The target is a response regulator from Mucilaginibacter.

Target sequence: MTKTMFKKILVVEDDRKTLSSLYTLLMQHGYEVQTLTEAEYIFQEVTAFNPHLILLGALSHGSNGAMICAALKSAPLTSKIPVISVLGSKQSLVKLYENADCSPDDFIMKPINAQVLLNKIEYRFIAN

Starting minibinder: MEEEEREKEELKKLGVKEPGEDVLAYAAVFFFSYPPSEITEEVIEKFKERFREWLELLKEAQQ

This is the structural model for those sequences.
Amino acid sequence: MTKTMFKKILVVEDDRKTLSSLYTLLMQHGYEVQTLTEAEYIFQEVTAFNPHLILLGALSHGSNGAMICAALKSAPLTSKIPVISVLGSKQSLVKLYENADCSPDDFIMKPINAQVLLNKIEYRFIAN
Amino acid sequence: MEEEEREKEELKKLGVKEPGEDVLAYAAVFFFSYPPSEITEEVIEKFKERFREWLELLKEAQQ
């Protein structure tokens, strides 16, 4: 176990297989994890769980993930929480760059490489 | 945009006349999780209920 067991991660992802895999991976590496399948509950969960990092999935069924990220970065309650976007397509990546004022702190493309994800998360916790 | 005006109107009905940045972001995240065509009266009622619940959580978290 690393010295990451005091870190809390909120995972937002509507694909339940991806969500389950992320949950298992992060729990196995000592993180405390809460999950959401619907972005509308992010503020409830942030307030109740107080996460140190948010994994924001590609919500492909009509949600506006770029604007959700922008809102999180604009609010004092959430603006200091690192956001790593999990992207399912190059089109989602293009939309992210088109809105420079609301970029996430980092991103990762599906299919998710476990080691790459863990490294990006650890970097955010160490570099802080 | 019509969505931002709707957000402010629903907040007024809940007694929030001058919403701060956290409240505006809450509403933005809630409504941006839906396509505009799917924001029905049921979604608006859901927003009101969830918003009240969130305010209670905020009060507890600040104690």

All structures and outcomes described here were predicted by a model, not measured in an experiment.

The first design made the swaps Y26E, K46Q and L57F in the starting binder, which served as the template, and predicted binding was greatly reduced. The binder's Tyr26 had rested against the target's Phe43 and hydrogen-bonded to its Gln44, while Lys46 had formed a salt bridge with target Glu40. No reliable pose emerged, but putting a charge beside an aromatic ring and removing a charge pair were both plausible costs.

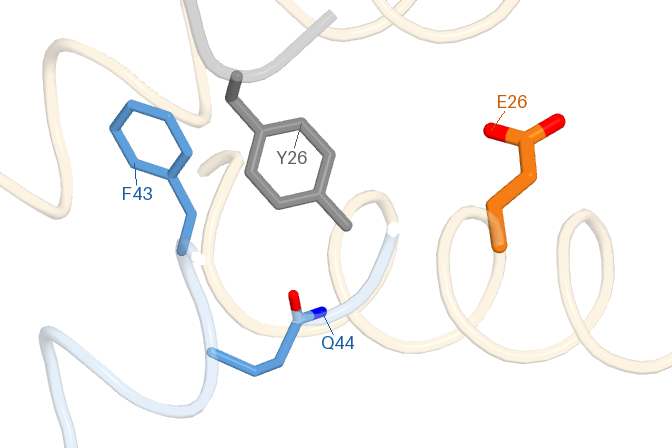
Y26E overlaid on the template's pose near target Phe43 and Gln44, with the old side chain gray, the new one orange and target residues blue. In every panel, a dashed line is a polar contact in that particular model; the discussion ignores those that don't recur across predictions.

D22S, F32P and L57V together were expected to hurt badly. In the template, Phe32 on helix 2 lay against the target's Met67 and Ile68 and shared a backbone hydrogen bond with its Asn64. Proline lacks an amide hydrogen and distorts helices, so it may have disturbed that arrangement, though the new complex was too uncertain to tell.

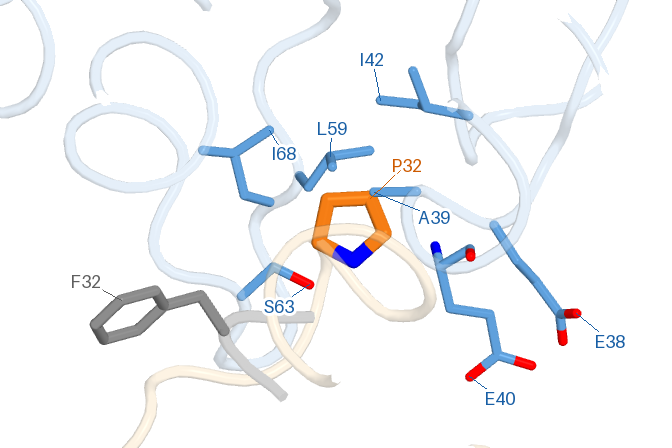
F32P on the template's pose, among target residues including Ala39, Ile42 and Ile68.

Predicted binding fell sharply with K46L, L57T and L58N, all on the binder's helix 3. Leucine could not replace the salt bridge to target Glu40, and the two leucines that had covered target Thr47 became more polar. The binder could not be placed with confidence, perhaps because it gave up charge pairing and hydrophobic cover at once.

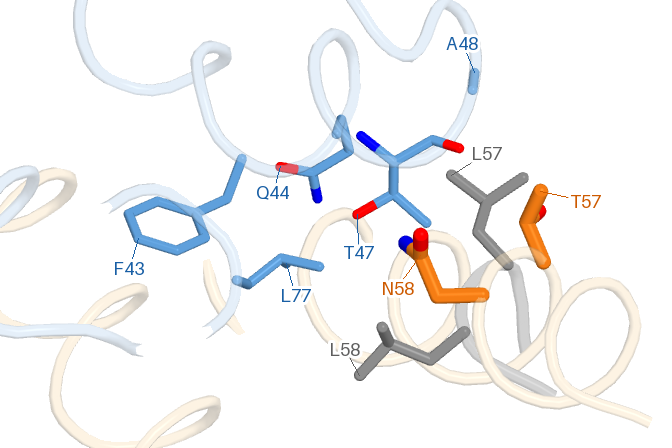
L57T and L58N superimposed on the template's pose, near target Gln44, Thr47 and Leu77.

The next design combined F30I, L57V and L58I, and its predicted binding was much reduced. The original side chains had touched the target's Glu40, Gln44 and Thr47. All the replacements were hydrophobic, but they branch close to the backbone, which changes their reach and suits helices less well. With no dependable pose, that explanation remained an inference.

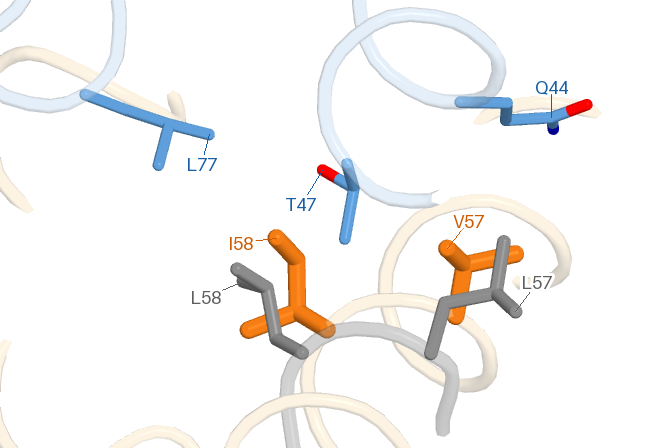
L57V and L58I beside target Gln44, Thr47 and Leu77.

A large loss of predicted binding followed F32G, Y34H and W54V. The template's Phe32 had covered target Met67 and Ile68, its Tyr34 had hydrogen-bonded to target Glu40, and its Trp54 had leaned on target Phe43 while bonding to Thr47. The model settled on no clear arrangement, plausibly because so much aromatic surface was gone.

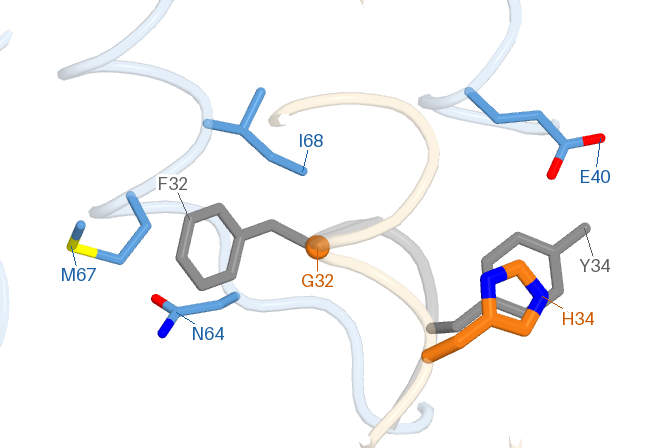
F32G and Y34H on the template's pose, with target Glu40, Asn64, Met67 and Ile68.

A25E, Y26D and L58M were expected to hurt severely. The binder's Ala25 had fitted against target Phe43 and Ala71, with Tyr26 on the same ring and Leu58 by target Thr47. The new contacts could not be trusted, but adjacent acids seemed a poor match for this largely nonpolar patch, since burying a charge means stripping away its water.

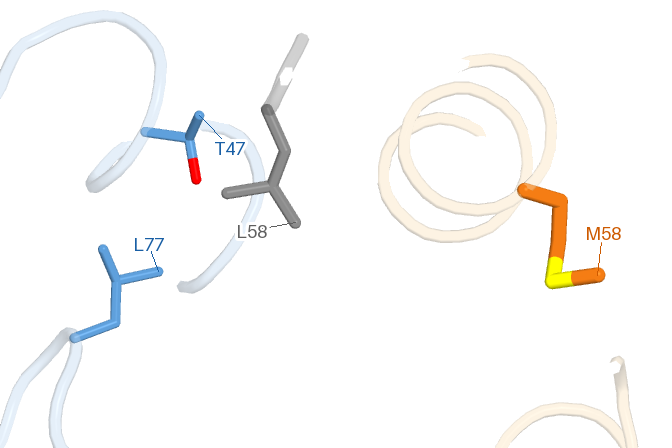
L58M overlaid on the template's pose, next to target Thr47 and Leu77.

With D22F, F32I and W54T, predicted binding dropped far below the template's. The binder's Asp22 had hydrogen-bonded to the backbone of target Leu77, which a phenylalanine side chain cannot do, and the other swaps traded large rings for short, branched groups. No convincing pose was available to separate these possible costs.

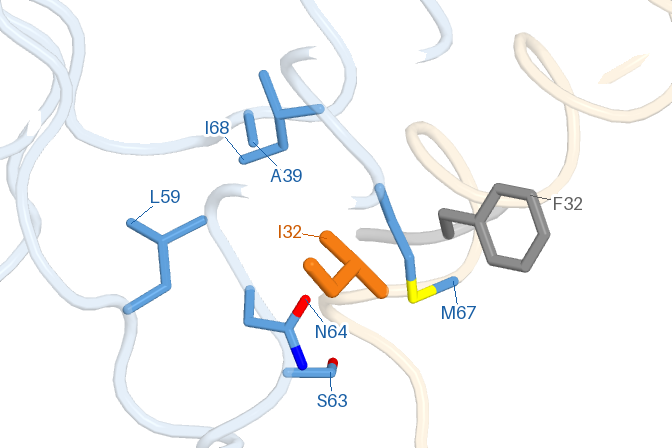
F32I with target residues including Asn64, Met67 and Ile68.

F32Y, P35Y and L57H reduced predicted binding. The first swap added a hydroxyl to a ring that had faced target Met67 and Ile68, the second enlarged a loop residue beside target Gly62, and the third put a polar ring near target Thr47. Crowding or misplaced polarity could have been responsible, although the binder's placement was uncertain.

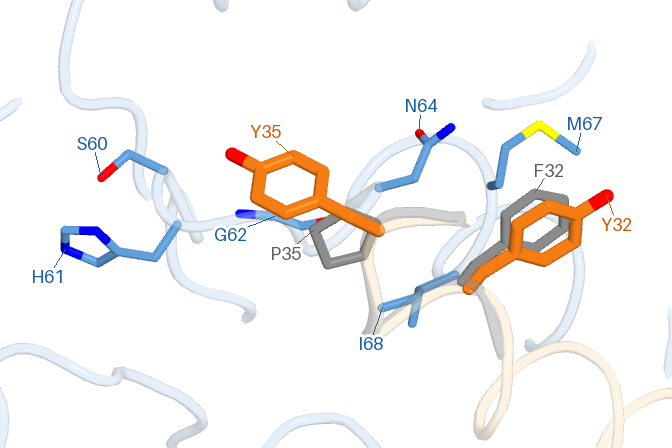
F32Y and P35Y near target His61, Gly62, Met67 and Ile68.

The swaps Y34L, K46Y and L58Q left predicted binding far weaker. In the template, Tyr34 offered target Glu40 a hydrogen bond and Lys46 offered it a positive charge. This design removed that hydroxyl and that charge, and made the leucine by target Thr47 polar. It gave no reliable pose, but depriving the acid of its partners was a likely contributor.

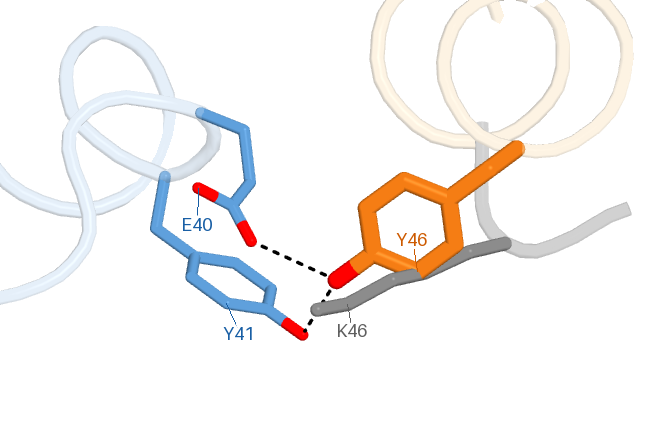
K46Y alongside target Glu40 and Tyr41.

Pairing S33K with W54L was expected to hurt a great deal. The binder's small Ser33 had nestled against target Ala39 and Glu40, its backbone bonded to target Ser63. Lysine may have been too long for that spot despite the nearby acid, and leucine could not copy tryptophan's side-chain hydrogen bond to target Thr47. The modelled complex was too doubtful to confirm either idea.

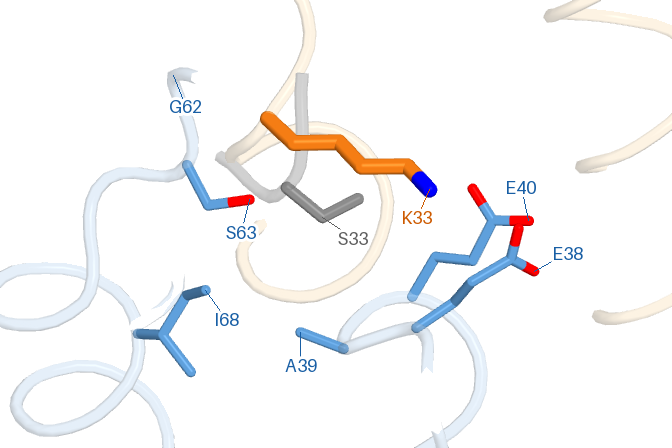
S33K on the template's pose, near target Glu38, Ala39, Glu40 and Ser63.

D22N, V29L and W54F brought a steep decline in predicted binding. The template's Val29 sat among the target's Ile42, Phe43 and Ile68, where even one more carbon might not fit, and phenylalanine at binder position 54 lacked the ring NH that suited target Thr47. Each swap was chemically mild, yet together they left no trustworthy pose.

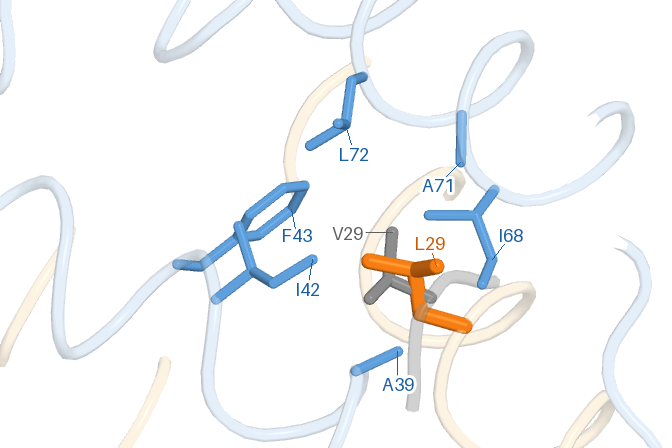
V29L amid target residues including Ile42, Phe43, Ile68 and Leu72.

Next came F30V, F32M and K46R, for which predicted binding was strongly reduced. Helix 2 lost the ring that had lain on target Glu40 and the ring by target Met67 and Ile68. Since arginine preserved the positive charge at position 46, the missing rings were the likelier cause, though the new contacts could not be resolved.

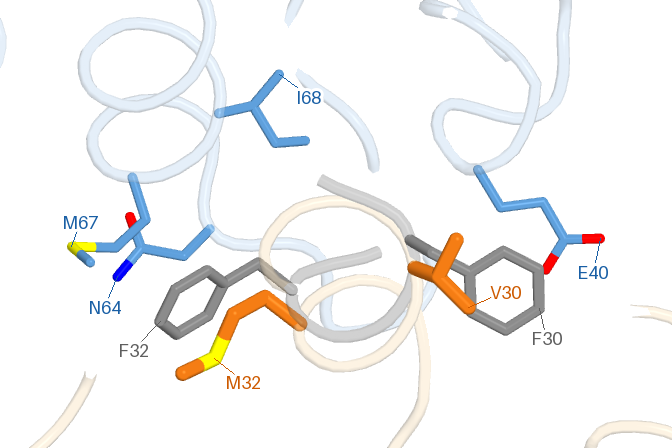
F32M and F30V with target Glu40, Asn64, Met67 and Ile68.

With A25G and R50L, predicted binding improved. The binder's Gly25 only grazed target Phe43, Ala71 and Ala75, while Leu50 kept arginine's contact with target Tyr41 and its backbone hydrogen bond to target Gln44. Elsewhere, binder Glu21 met target Pro76 and binder Lys46 reached Tyr41, although Tyr26 lost its hydrogen bond to the target's Gln44. Smaller side chains may have let the helices settle differently, but neither swap was tested alone. This design became the template.

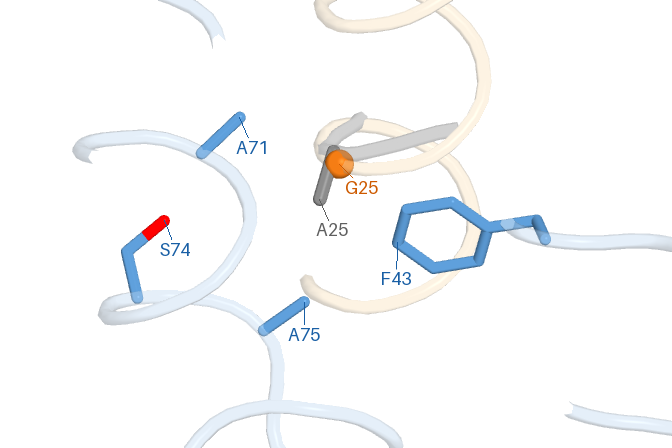
A25G facing target Phe43, Ala71, Ser74 and Ala75.

E7Q, Y26F and A61K were expected to help greatly. The binder's Phe26 stayed on target Phe43 and also touched Gln44, and since the tyrosine had already lost its hydrogen bond there, its hydroxyl was probably dispensable. Where Ala61 had scarcely reached target Thr47, the longer Lys61 lay across Thr47 and Ala48 and hydrogen-bonded to the latter's backbone. Binder Leu57 gained contact with Ala48 too, while Ser33 lost touch with target Ala39. Position 7, on helix 1, had no consistent contact before or after. The credit could not be divided, and all three swaps entered the template.

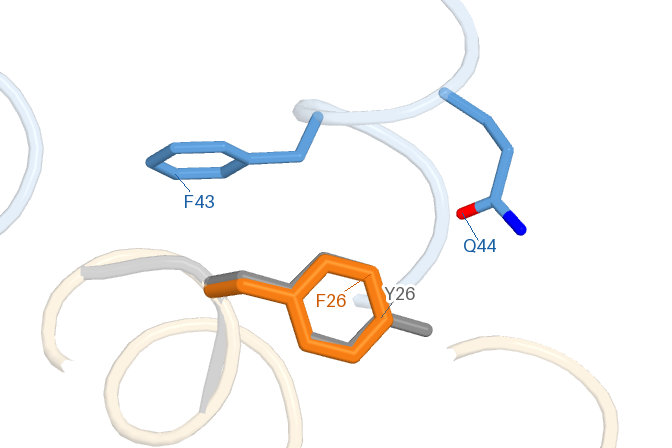
Y26F next to target Phe43 and Gln44.

Adding G20S, K46R and L58Y improved predicted binding. The binder's Arg46 kept the salt bridge to target Glu40 but gave up lysine's packing and hydrogen bond with target Tyr41. Tyr58 only brushed target Thr47, where leucine had made fuller contact, and loop position 20 had no lasting contact in either form. Binder Leu50 also lost its backbone bond to target Gln44, and Trp54 stopped packing against target Gln44 and Leu77. These contacts did not explain the gain. The design was carried forward as the template.

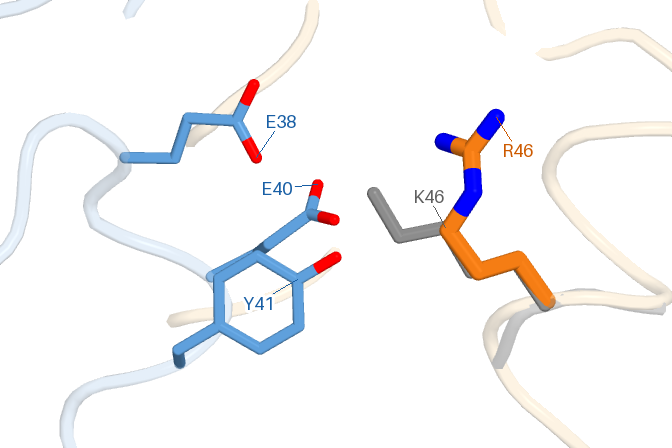
K46R near target Glu38, Glu40 and Tyr41.

E53M and Y58F cut predicted binding heavily. Both positions lay on helix 3 at the fringe of the interface, with Glu53 just reaching target Gln44 and Tyr58 just reaching target Thr47. The more hydrophobic variant had no dependable pose, and such faint contacts offered little explanation for so large a drop.

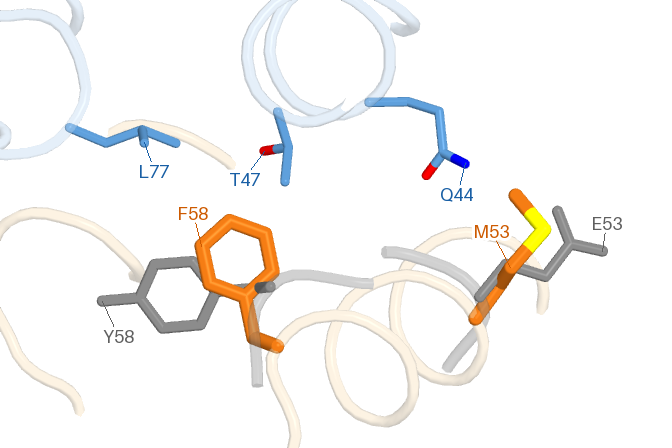
Y58F and E53M overlaid on the template's pose, with target Gln44, Thr47 and Leu77.

For Y34I with W54F, predicted binding was far lower. The binder's Ile34 only skimmed target Glu40 and Gly62, without tyrosine's hydrogen bond to the acid. Phe54 touched target Phe43 and Leu77 but lost the bonds tryptophan had made to Gln44 and Thr47. New contacts from binder Ser33 to target Ala39, and from binder Lys61 to target Asn50 and Leu77, did not compensate. This suggested that the original rings mattered for hydrogen bonding as well as bulk.

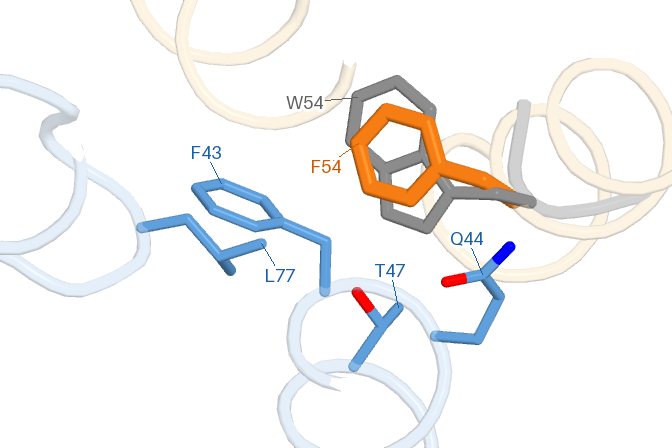
W54F among target Phe43, Gln44, Thr47 and Leu77.

The combination of D22F, F32I and E38T was expected to hurt considerably. The binder's Phe22 lay against target Phe43, Ser74 and Ala75, leaving behind aspartate's contact with Pro76 and its bond to the Leu77 backbone. Ile32 still met target Asn64, Met67 and Ile68, and added His61, but lost the backbone bond to Asn64. Binder Thr38 dropped a faint contact with that histidine. Despite some gains elsewhere, binder Glu21 and Val29 also parted from target Pro76 and Ile42, respectively. A looser hold on both target loops was a plausible cause.

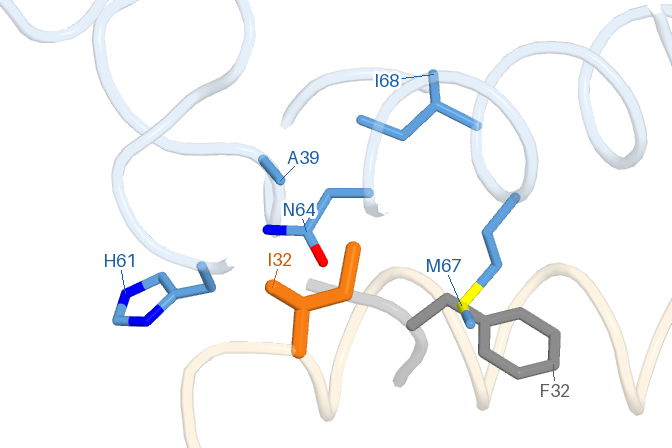
F32I beside target Ala39, His61, Asn64, Met67 and Ile68.

The best design overall carried E7Q, G20S, A25G, Y26F, K46R, R50L, L58Y and A61K. Its interface was modelled with confidence, and its predicted binding was much improved over the start.

Final sequence: MEEEERQKEELKKLGVKEPSEDVLGFAAVFFFSYPPSEITEEVIERFKELFREWLELYKEKQQ

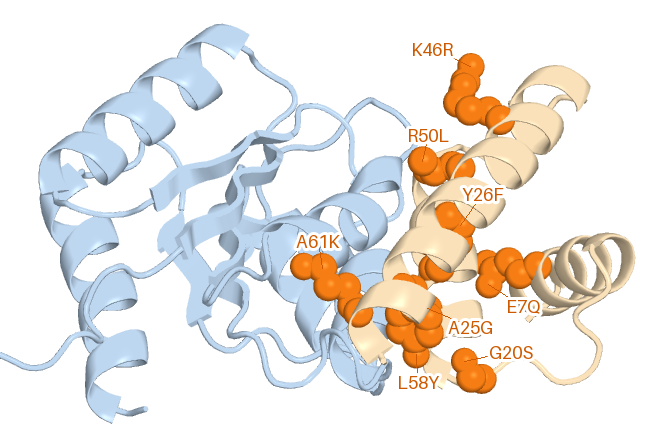
The whole final complex, with the target pale blue, the binder pale orange and side chains that differ from the start as orange spheres.

Against this target, the predictions favored a closely fitted hydrophobic face on binder helix 2: Phe26 on target Phe43, a compact Val29 among target Ile42, Phe43 and Ile68, and Phe32 on target Met67 and Ile68. Small residues suited binder positions 25 and 33. Polar partners surrounded this core, with binder Tyr34 and a positive charge at 46 holding target Glu40, and binder Asp22 bonding to the backbone of target Leu77. On helix 3, the favored design placed Leu50 on target Tyr41, Trp54 between target Phe43 and Thr47, and Leu57 and a long Lys61 by target Thr47.

The predictions disfavored designs with acids at binder positions 25 and 26, no positive charge at 46, or replacements for Asp22, Phe30, Phe32, Tyr34, Trp54 or Leu57, even similar ones. Because the swaps always came in groups, these warnings applied more firmly to the combinations than to any single residue.